Biochemist: The target is large ribosomal subunit protein uL23 from Hydrogenobaculum sp.

Target sequence: MRAPEEVIIRPIITEKTNRLMEDLNKYVFEVHKDANKHEIKHAVEKLFGVKVKAVNTLYARPRVKRTITRRGRVYGATRGYKKAIITLDKNSKIDFMSL

Starting nanobody: QVQLVESGGGLVQPGGSLRLSCAASGFTFDDSNFDALGWFRQAPGQGLEAVAAIFLENGFLYYADSVKGRFTISRDNSKNTLYLQMNSLRAEDTAVYYCAALRWSIRSGRIIDFYWGQGTLVTVSS

Co-folded model of the target and the binder:
């Protein structure tokens, strides 16, 4: 079993995901591409000391990335990544801005 | 060496305005390993409260509910400076205000690493 720190890569913080956190107690993370829902649930519970109600995963498709260089515009693609949407139990919260 | 220096605090009447500044050195806002820049505050006898933040990857602006519509976070990359415009100030805004640079740090066993300034005092009183 992967260490929790290898499963959970980073939180994804945007206007949309912030609304999910505030309104629905849902949290979005980038996760290890090979992690299953059981590993993800375990990792979140261990790292943040919370109770997970549900895990939903999806794979984000690669995006075309434009890079500006001295010689001009160059096109490339970012690597695809796996996202997890974590629903916490009503008595659990994660506050990324807390100390 | 990362350093953050706050300025612009002071005494102001309720309903007044202040603009806080945070000069950064040891990194640039354009080319840093930081994920967000923000303002936090600590009222006497209270814990730290997040006030506002800019998430650098996508430009998302976070505001605490208590300050929405009254405070505006911004930055000037050419001056490597973060700002907090505080309008319609209230007595409950009295606190020491800290500038911070934030980095996700799950791998080190911490959720977020913070780099802090020394703070600047804001007092809102008639």
């Amino acid at each position: 079993m992967r260490a929790p720190e290898e499963v959970i890569i980073r939180p994804i913080i945007t206007e949309k995901t912030n609304r999910l956190m505030e309104d629905l107690n849902k949290y979005v993370f980038e996760v290890h591409k090979d992690a299953n829902k059981h590993e993800i649930k375990h990792a979140v519970e261990k790292l943040f000391g919370v109770k997970v109600k549900a895990v939903n995963t999806l794979y984000a498709r690669p995006r075309v990335k434009r890079t500006i260089t001295r010689r001009g515009r160059v096109y490339g693609a970012t690597r695809g990544y796996k996202k997890a949407i974590i629903t916490l139990d009503k008595n659990s919260k994660i506050d990324f801005m807390s100390l | 060496q990362v350093q953050l220096v706050e300025s612009g605090g002071g005494l102001v009447q309720p309903g007044g305005s202040l603009r806080l500044s945070c000069a950064a050195s040891g990194f640039t806002f354009d080319d840093s390993n930081f994920d967000a820049l923000g303002w936090f505050r600590q009222a006497p006898g209270q814990g730290l409260e997040a006030v506002a933040a800019i998430f650098l990857e996508n430009g998302f602006l976070y505001y605490a509910d208590s300050v929405k519509g009254r405070f505006t976070i911004s930055r000037d990359n050419s001056k490597n400076t973060l700002y907090l415009q505080m309008n319609s100030l209230r007595a409950e805004d009295t606190a020491v205000y800290y500038c911070a640079a934030l980095r996700w740090s799950i791998r080190s066993g911490r959720i977020i690493d913070f780099y802090w300034g020394q703070g600047t005092l804001v007092t809102v009183s008639s």

Structural biologist: The structures and the effect of each replacement all come from computational prediction, not measurement.

Biochemist: Numbering sequentially along each chain, does Ile111→Val in the nanobody leave predicted binding intact?

Structural biologist: Yes, essentially untouched. In CDR3, the shorter valine still reaches target Phe48 and Phe96, so the extra carbon seems dispensable. The starting design remains our reference, the one to beat.

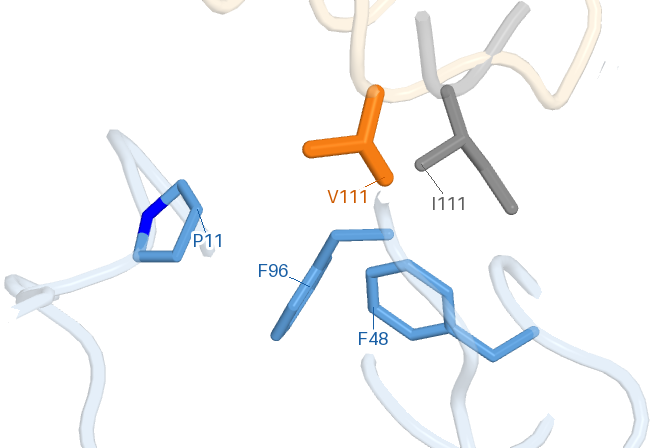
Ile111→Val, with the old side chain gray, the new one orange, and target Pro11, Phe48 and Phe96 blue. In every panel, a dashed line is a polar contact in that particular model; only those that persist from model to model count as bonds in the text.

Biochemist: Is predicted binding worse or better with Ile106→Gly?

Structural biologist: Neither, so the reference stands. This CDR3 isoleucine rests against target Glu5 and Leu47, whereas glycine only grazes Glu5. Binder Trp104 gains contact with target Arg10, while framework Leu48 and Trp116 lose target Leu99, with little net effect.

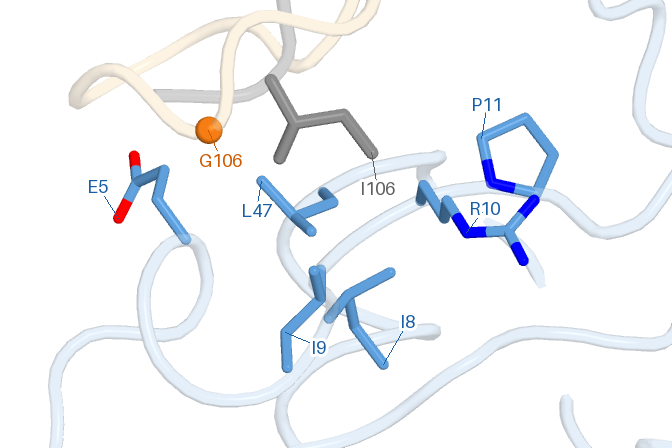
Ile106→Gly near target Glu5, Arg10 and Leu47.

Biochemist: What's the verdict on Phe60→Ser?

Structural biologist: Unfavorable: much weaker predicted binding. This CDR2 ring lies across target Ile13, Thr14, Glu15 and Asn18, where a loop meets a helix. The variant cannot be placed reliably, plausibly because serine is too small to cover that surface.

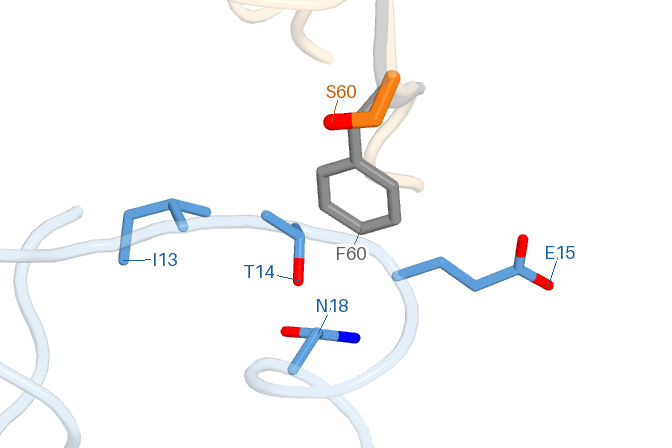
Phe60→Ser overlaid on the reference pose, with target Ile13, Thr14, Glu15 and Asn18.

Biochemist: Does Trp104→Gly leave binding intact?

Structural biologist: No, it is predicted to impair binding severely. The CDR3 tryptophan presses against target Pro11 and Ile13. Glycine removes that broad nonpolar face and may loosen the loop, though the resulting complex is too uncertain to tell.

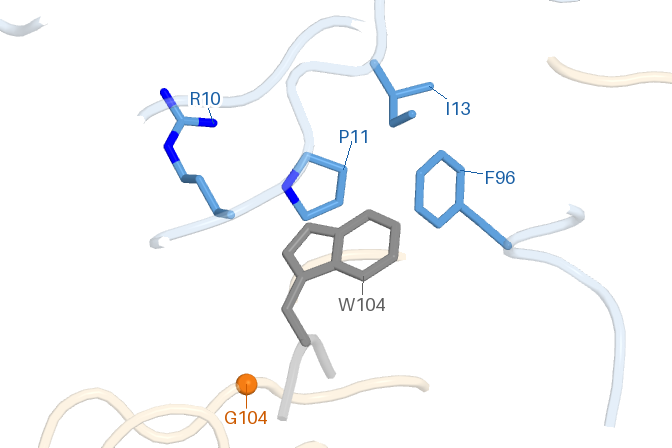
Trp104→Gly on the reference pose, beside target Pro11 and Ile13.

Biochemist: Is modelled binding worse or better with Glu57→Tyr?

Structural biologist: Worse. This CDR2 glutamate forms a salt bridge with Arg10 on a target strand. Losing the negative charge is a likely cost, but no dependable arrangement emerges to show what tyrosine does instead.

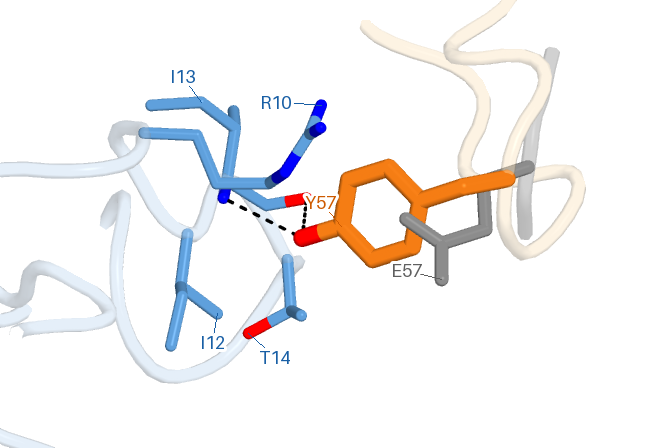
Glu57→Tyr near target Arg10, Ile12, Ile13 and Thr14.

Biochemist: What's the verdict on Phe60→Arg?

Structural biologist: Unfavorable: far weaker computed binding. Arginine might seem a partner for target Glu15, but the variant has no convincing placement. A flexible, charged chain is probably a poor substitute for the flat ring.

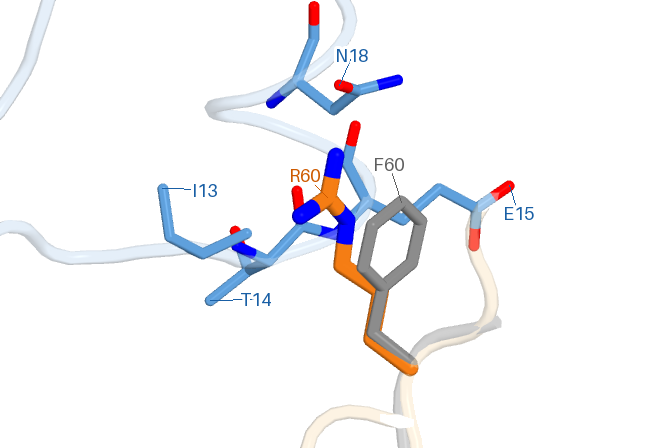
Phe60→Arg superimposed on the reference pose, near target Ile13, Glu15 and Asn18.

Biochemist: Does Phe60→Asp preserve binding?

Structural biologist: No, predicted binding drops sharply. The geometry is unresolved, but I infer that aspartate gives up the ring's coverage and may also repel target Glu15.

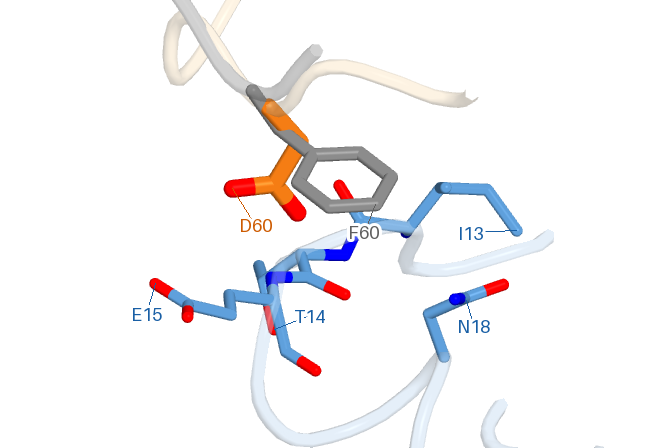
Phe60→Asp laid onto the reference pose, with target Thr14, Glu15 and Asn18.

Biochemist: Is predicted binding worse or better with Phe60→Met?

Structural biologist: Worse, though less so than with serine, arginine or aspartate. Methionine's nonpolar bulk may partly replace the ring against target Ile13 and its neighbors, but its contacts are uncertain. The reference is still the starting design.

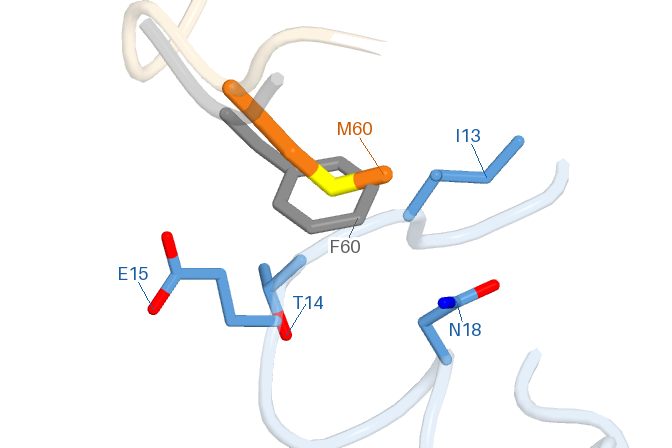
Phe60→Met beside target Ile13, Thr14, Glu15 and Asn18.

Biochemist: What's the verdict on Ile106→Leu?

Structural biologist: Indifferent: no real change in expected binding, so isoleucine stays. Leucine meets target Ile8 instead of Glu5 and Leu47. As with glycine, those original contacts appear expendable.

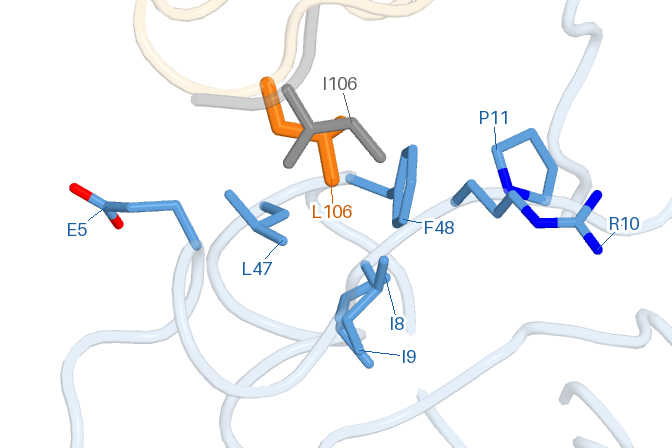
Ile106→Leu among target Glu5, Ile8 and Leu47.

Biochemist: Does Arg107→His leave binding intact?

Structural biologist: Yes, and it is predicted to improve it. Either side chain at this CDR3 position only brushes target Glu5, and binder Ile106 loses its contact with that residue. The contacts don't explain the gain. This variant becomes the reference.

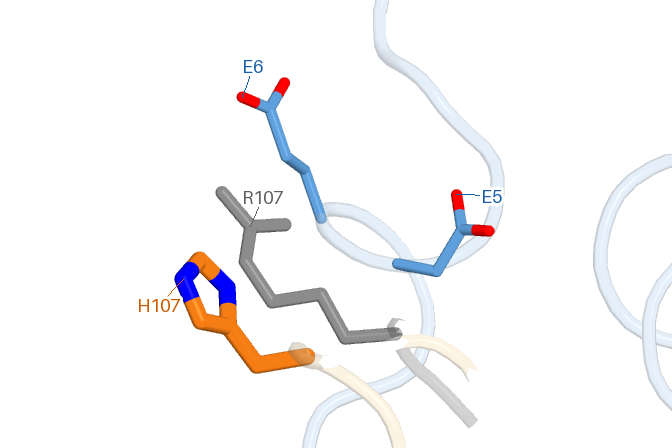
Arg107→His near target Glu5 and Glu6.

Biochemist: Is computed binding worse or better with Asn58→Ser?

Structural biologist: Better. In CDR2, serine keeps asparagine's hydrogen bond to the backbone of target Ile13 and adds contact with Thr14. Binder Trp104 also picks up target Arg10. The shorter side chain may fit more snugly against the target loop. Ser58 joins His107 in the reference.

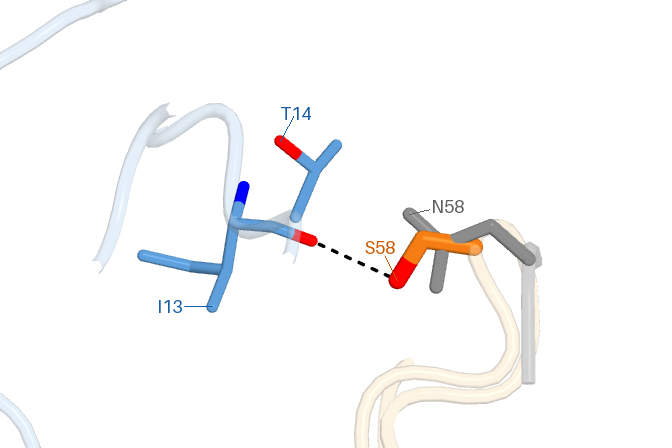
Asn58→Ser beside target Ile13 and Thr14.

Biochemist: What's the verdict on Phe55→Pro?

Structural biologist: Unfavorable: much weaker predicted binding. In the reference, this CDR2 ring touches two hydrophobic target residues, Ile13 and Met97. Proline removes the ring and constrains the backbone. Either could matter, and there is no trustworthy model of the complex to separate them.

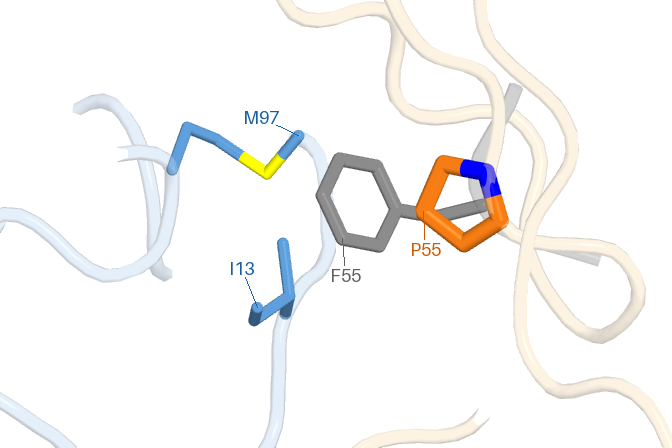
Phe55→Pro with target Ile13 and Met97.

Biochemist: Does Glu57→Asp/Phe60→Tyr leave binding intact?

Structural biologist: No, predicted binding is far weaker. Yet aspartate retains the salt bridge to target Arg10, while tyrosine keeps phenylalanine's contacts and adds a hydrogen bond to target Asn18. Those contacts don't account for the loss, and neither replacement can be blamed alone.

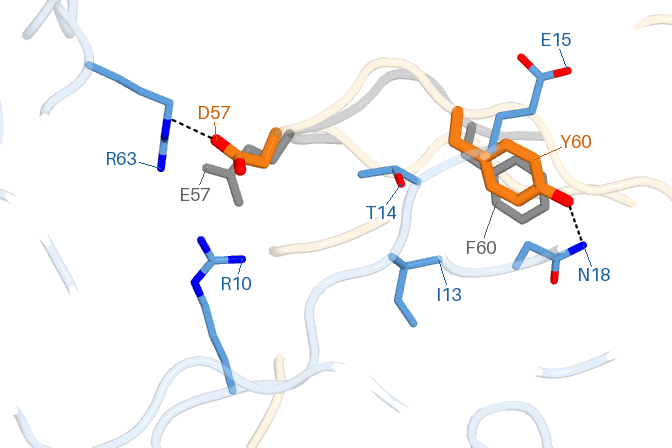
Glu57→Asp/Phe60→Tyr with target Arg10, Ile13, Glu15 and Asn18.

Biochemist: Is modelled binding worse or better with Ile106→Asn?

Structural biologist: Worse. In the current reference, isoleucine contacts target Ile8 and Leu47, while asparagine only skims Glu5 and Ile9. Binder Trp104 loses target Ile13 and gains Ile9 and Phe48. Since glycine is tolerated in the starting design, the cost may come from adding a polar amide more than from losing bulk.

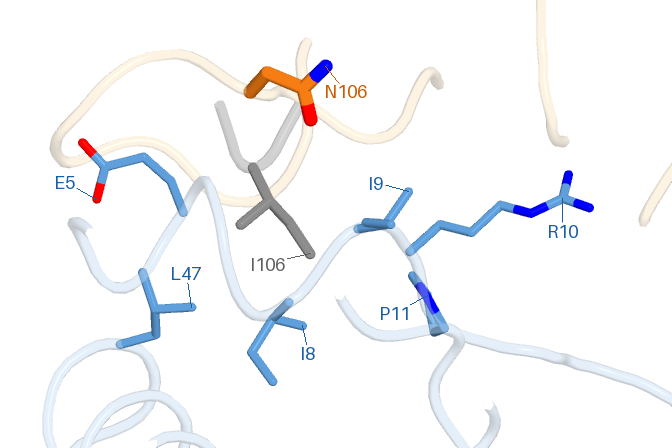
Ile106→Asn among target Glu5, Ile8, Ile9 and Leu47.

Biochemist: What's the verdict on Trp104→Tyr?

Structural biologist: Unfavorable: weaker expected binding. Tryptophan here spans target Arg10, Pro11, Ile13 and Phe96. Tyrosine keeps all but Arg10, suggesting that a smaller aromatic ring does only part of the job.

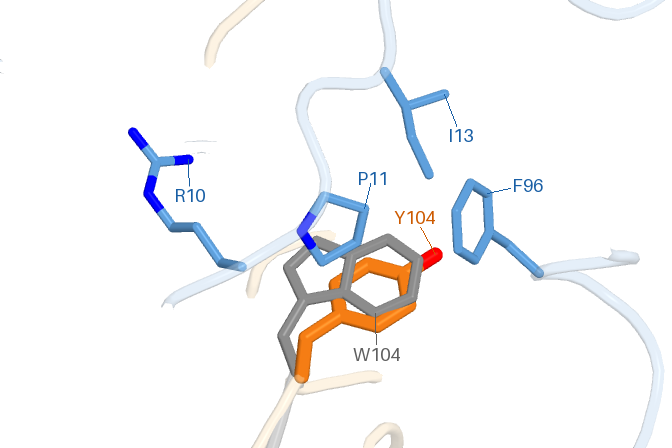
Trp104→Tyr with target Arg10, Pro11, Ile13 and Phe96.

Biochemist: Does Trp104→Ser preserve binding?

Structural biologist: No, computed binding falls steeply. The nanobody's placement becomes uncertain, as with glycine. A small side chain presumably cannot cover the surface around target Pro11, so the reference keeps tryptophan.

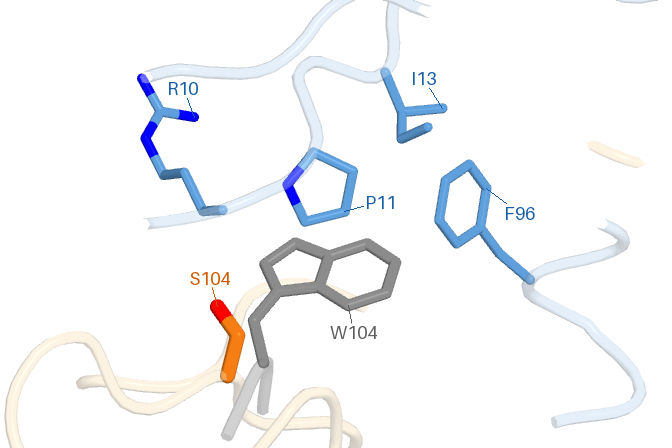
Trp104→Ser overlaid on the reference pose, with target Arg10, Pro11, Ile13 and Phe96.

Biochemist: Is predicted binding worse or better with Tyr62→Trp/Ile112→Trp?

Structural biologist: Better. In CDR2, Trp62 rests on target Met97, as tyrosine does. In CDR3, Ile112 hardly reaches target Phe96, whereas Trp112 hydrogen-bonds to its backbone and lies against target Ile13. Tryptophan suits such a spot by offering both a nonpolar face and an NH donor.

The nanobody also shifts. Its Trp104 trades target Ile13 and Phe96 for Phe48 and a hydrogen bond to the Ile9 backbone, and its Ile111 gains target Phe96. Neither replacement can take sole credit, and both enter the reference.

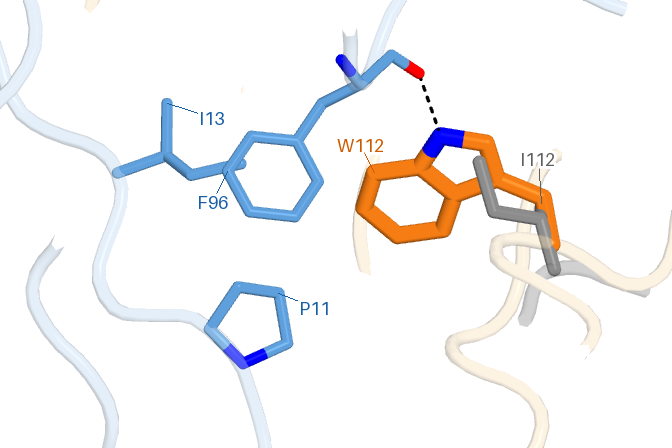
Ile112→Trp beside target Pro11, Ile13 and Phe96.

Biochemist: What's the verdict on Glu57→Tyr/Phe60→His?

Structural biologist: Unfavorable: weaker modelled binding. The salt bridge to target Arg10 becomes a hydrogen bond. Histidine keeps target Thr14, Glu15 and Asn18 but loses Ile13, and binder Phe55 loses target Met97. Tyr57 alone is unfavorable in the starting design, but both replacements may contribute here.

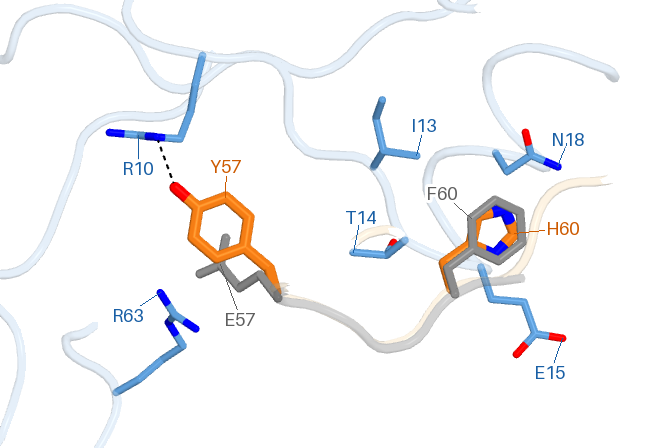
Glu57→Tyr/Phe60→His with target Arg10, Ile13, Glu15 and Asn18.

Biochemist: Does Phe60→Leu leave binding intact?

Structural biologist: No, it is predicted to impair it. Leucine touches the same target residues as phenylalanine, although binder Trp112 loses target Ile13 and binder Trp104 regains target Phe96. As with methionine, nonpolar bulk seems only a partial substitute for the phenyl ring. The reference stands.

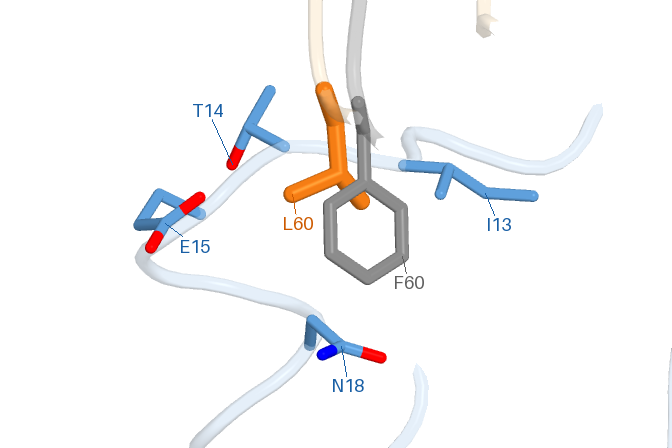
Phe60→Leu beside target Ile13, Thr14, Glu15 and Asn18.

Biochemist: Which variant ranks highest overall?

Structural biologist: The one carrying Asn58→Ser/Tyr62→Trp/Arg107→His/Ile112→Trp. It is predicted to bind far better than the starting design, with a confidently modelled interface.

Its sequence: QVQLVESGGGLVQPGGSLRLSCAASGFTFDDSNFDALGWFRQAPGQGLEAVAAIFLESGFLWYADSVKGRFTISRDNSKNTLYLQMNSLRAEDTAVYYCAALRWSIHSGRIWDFYWGQGTLVTVSS

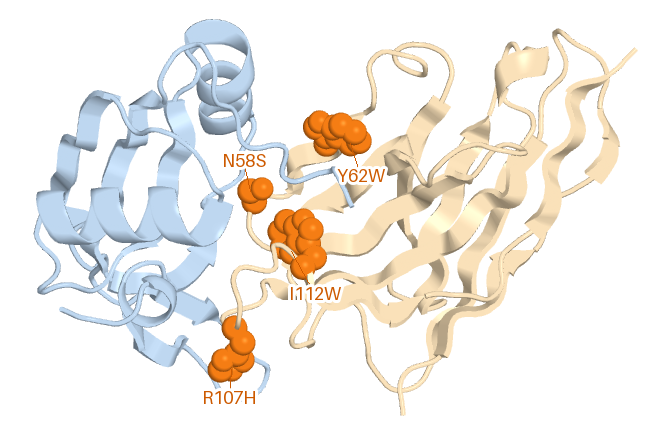
The final complex, with the target pale blue, the binder pale orange, and binder Ser58, Trp62, His107 and Trp112 as orange spheres.

Biochemist: What does this target want from a binder?

Structural biologist: The predictions favor large aromatic side chains along the target stretch from Ile9 to Asn18. That means phenylalanine at binder positions 55 and 60, around target Ile13, and tryptophan at 104, over target Pro11. Alongside them, they favor glutamate at 57 to pair with target Arg10 and a small serine at 58 to hydrogen-bond to the target backbone.

Binder Trp62 and Trp112 are favored as a pair, meeting target Met97 and Phe96, while binder Phe40, Leu48, Phe114 and Trp116 give target Leu99 hydrophobic surroundings. Binder His107 is preferred for reasons that remain unclear. Position 111 accepts isoleucine or valine, and 106 tolerates glycine or leucine.

The predictions argue against asparagine at 106, proline at 55, tyrosine at 57, smaller side chains at 104, and especially small or charged ones at 60. Even the conservative-looking Asp57/Tyr60 pair is best avoided, despite its extra hydrogen bond.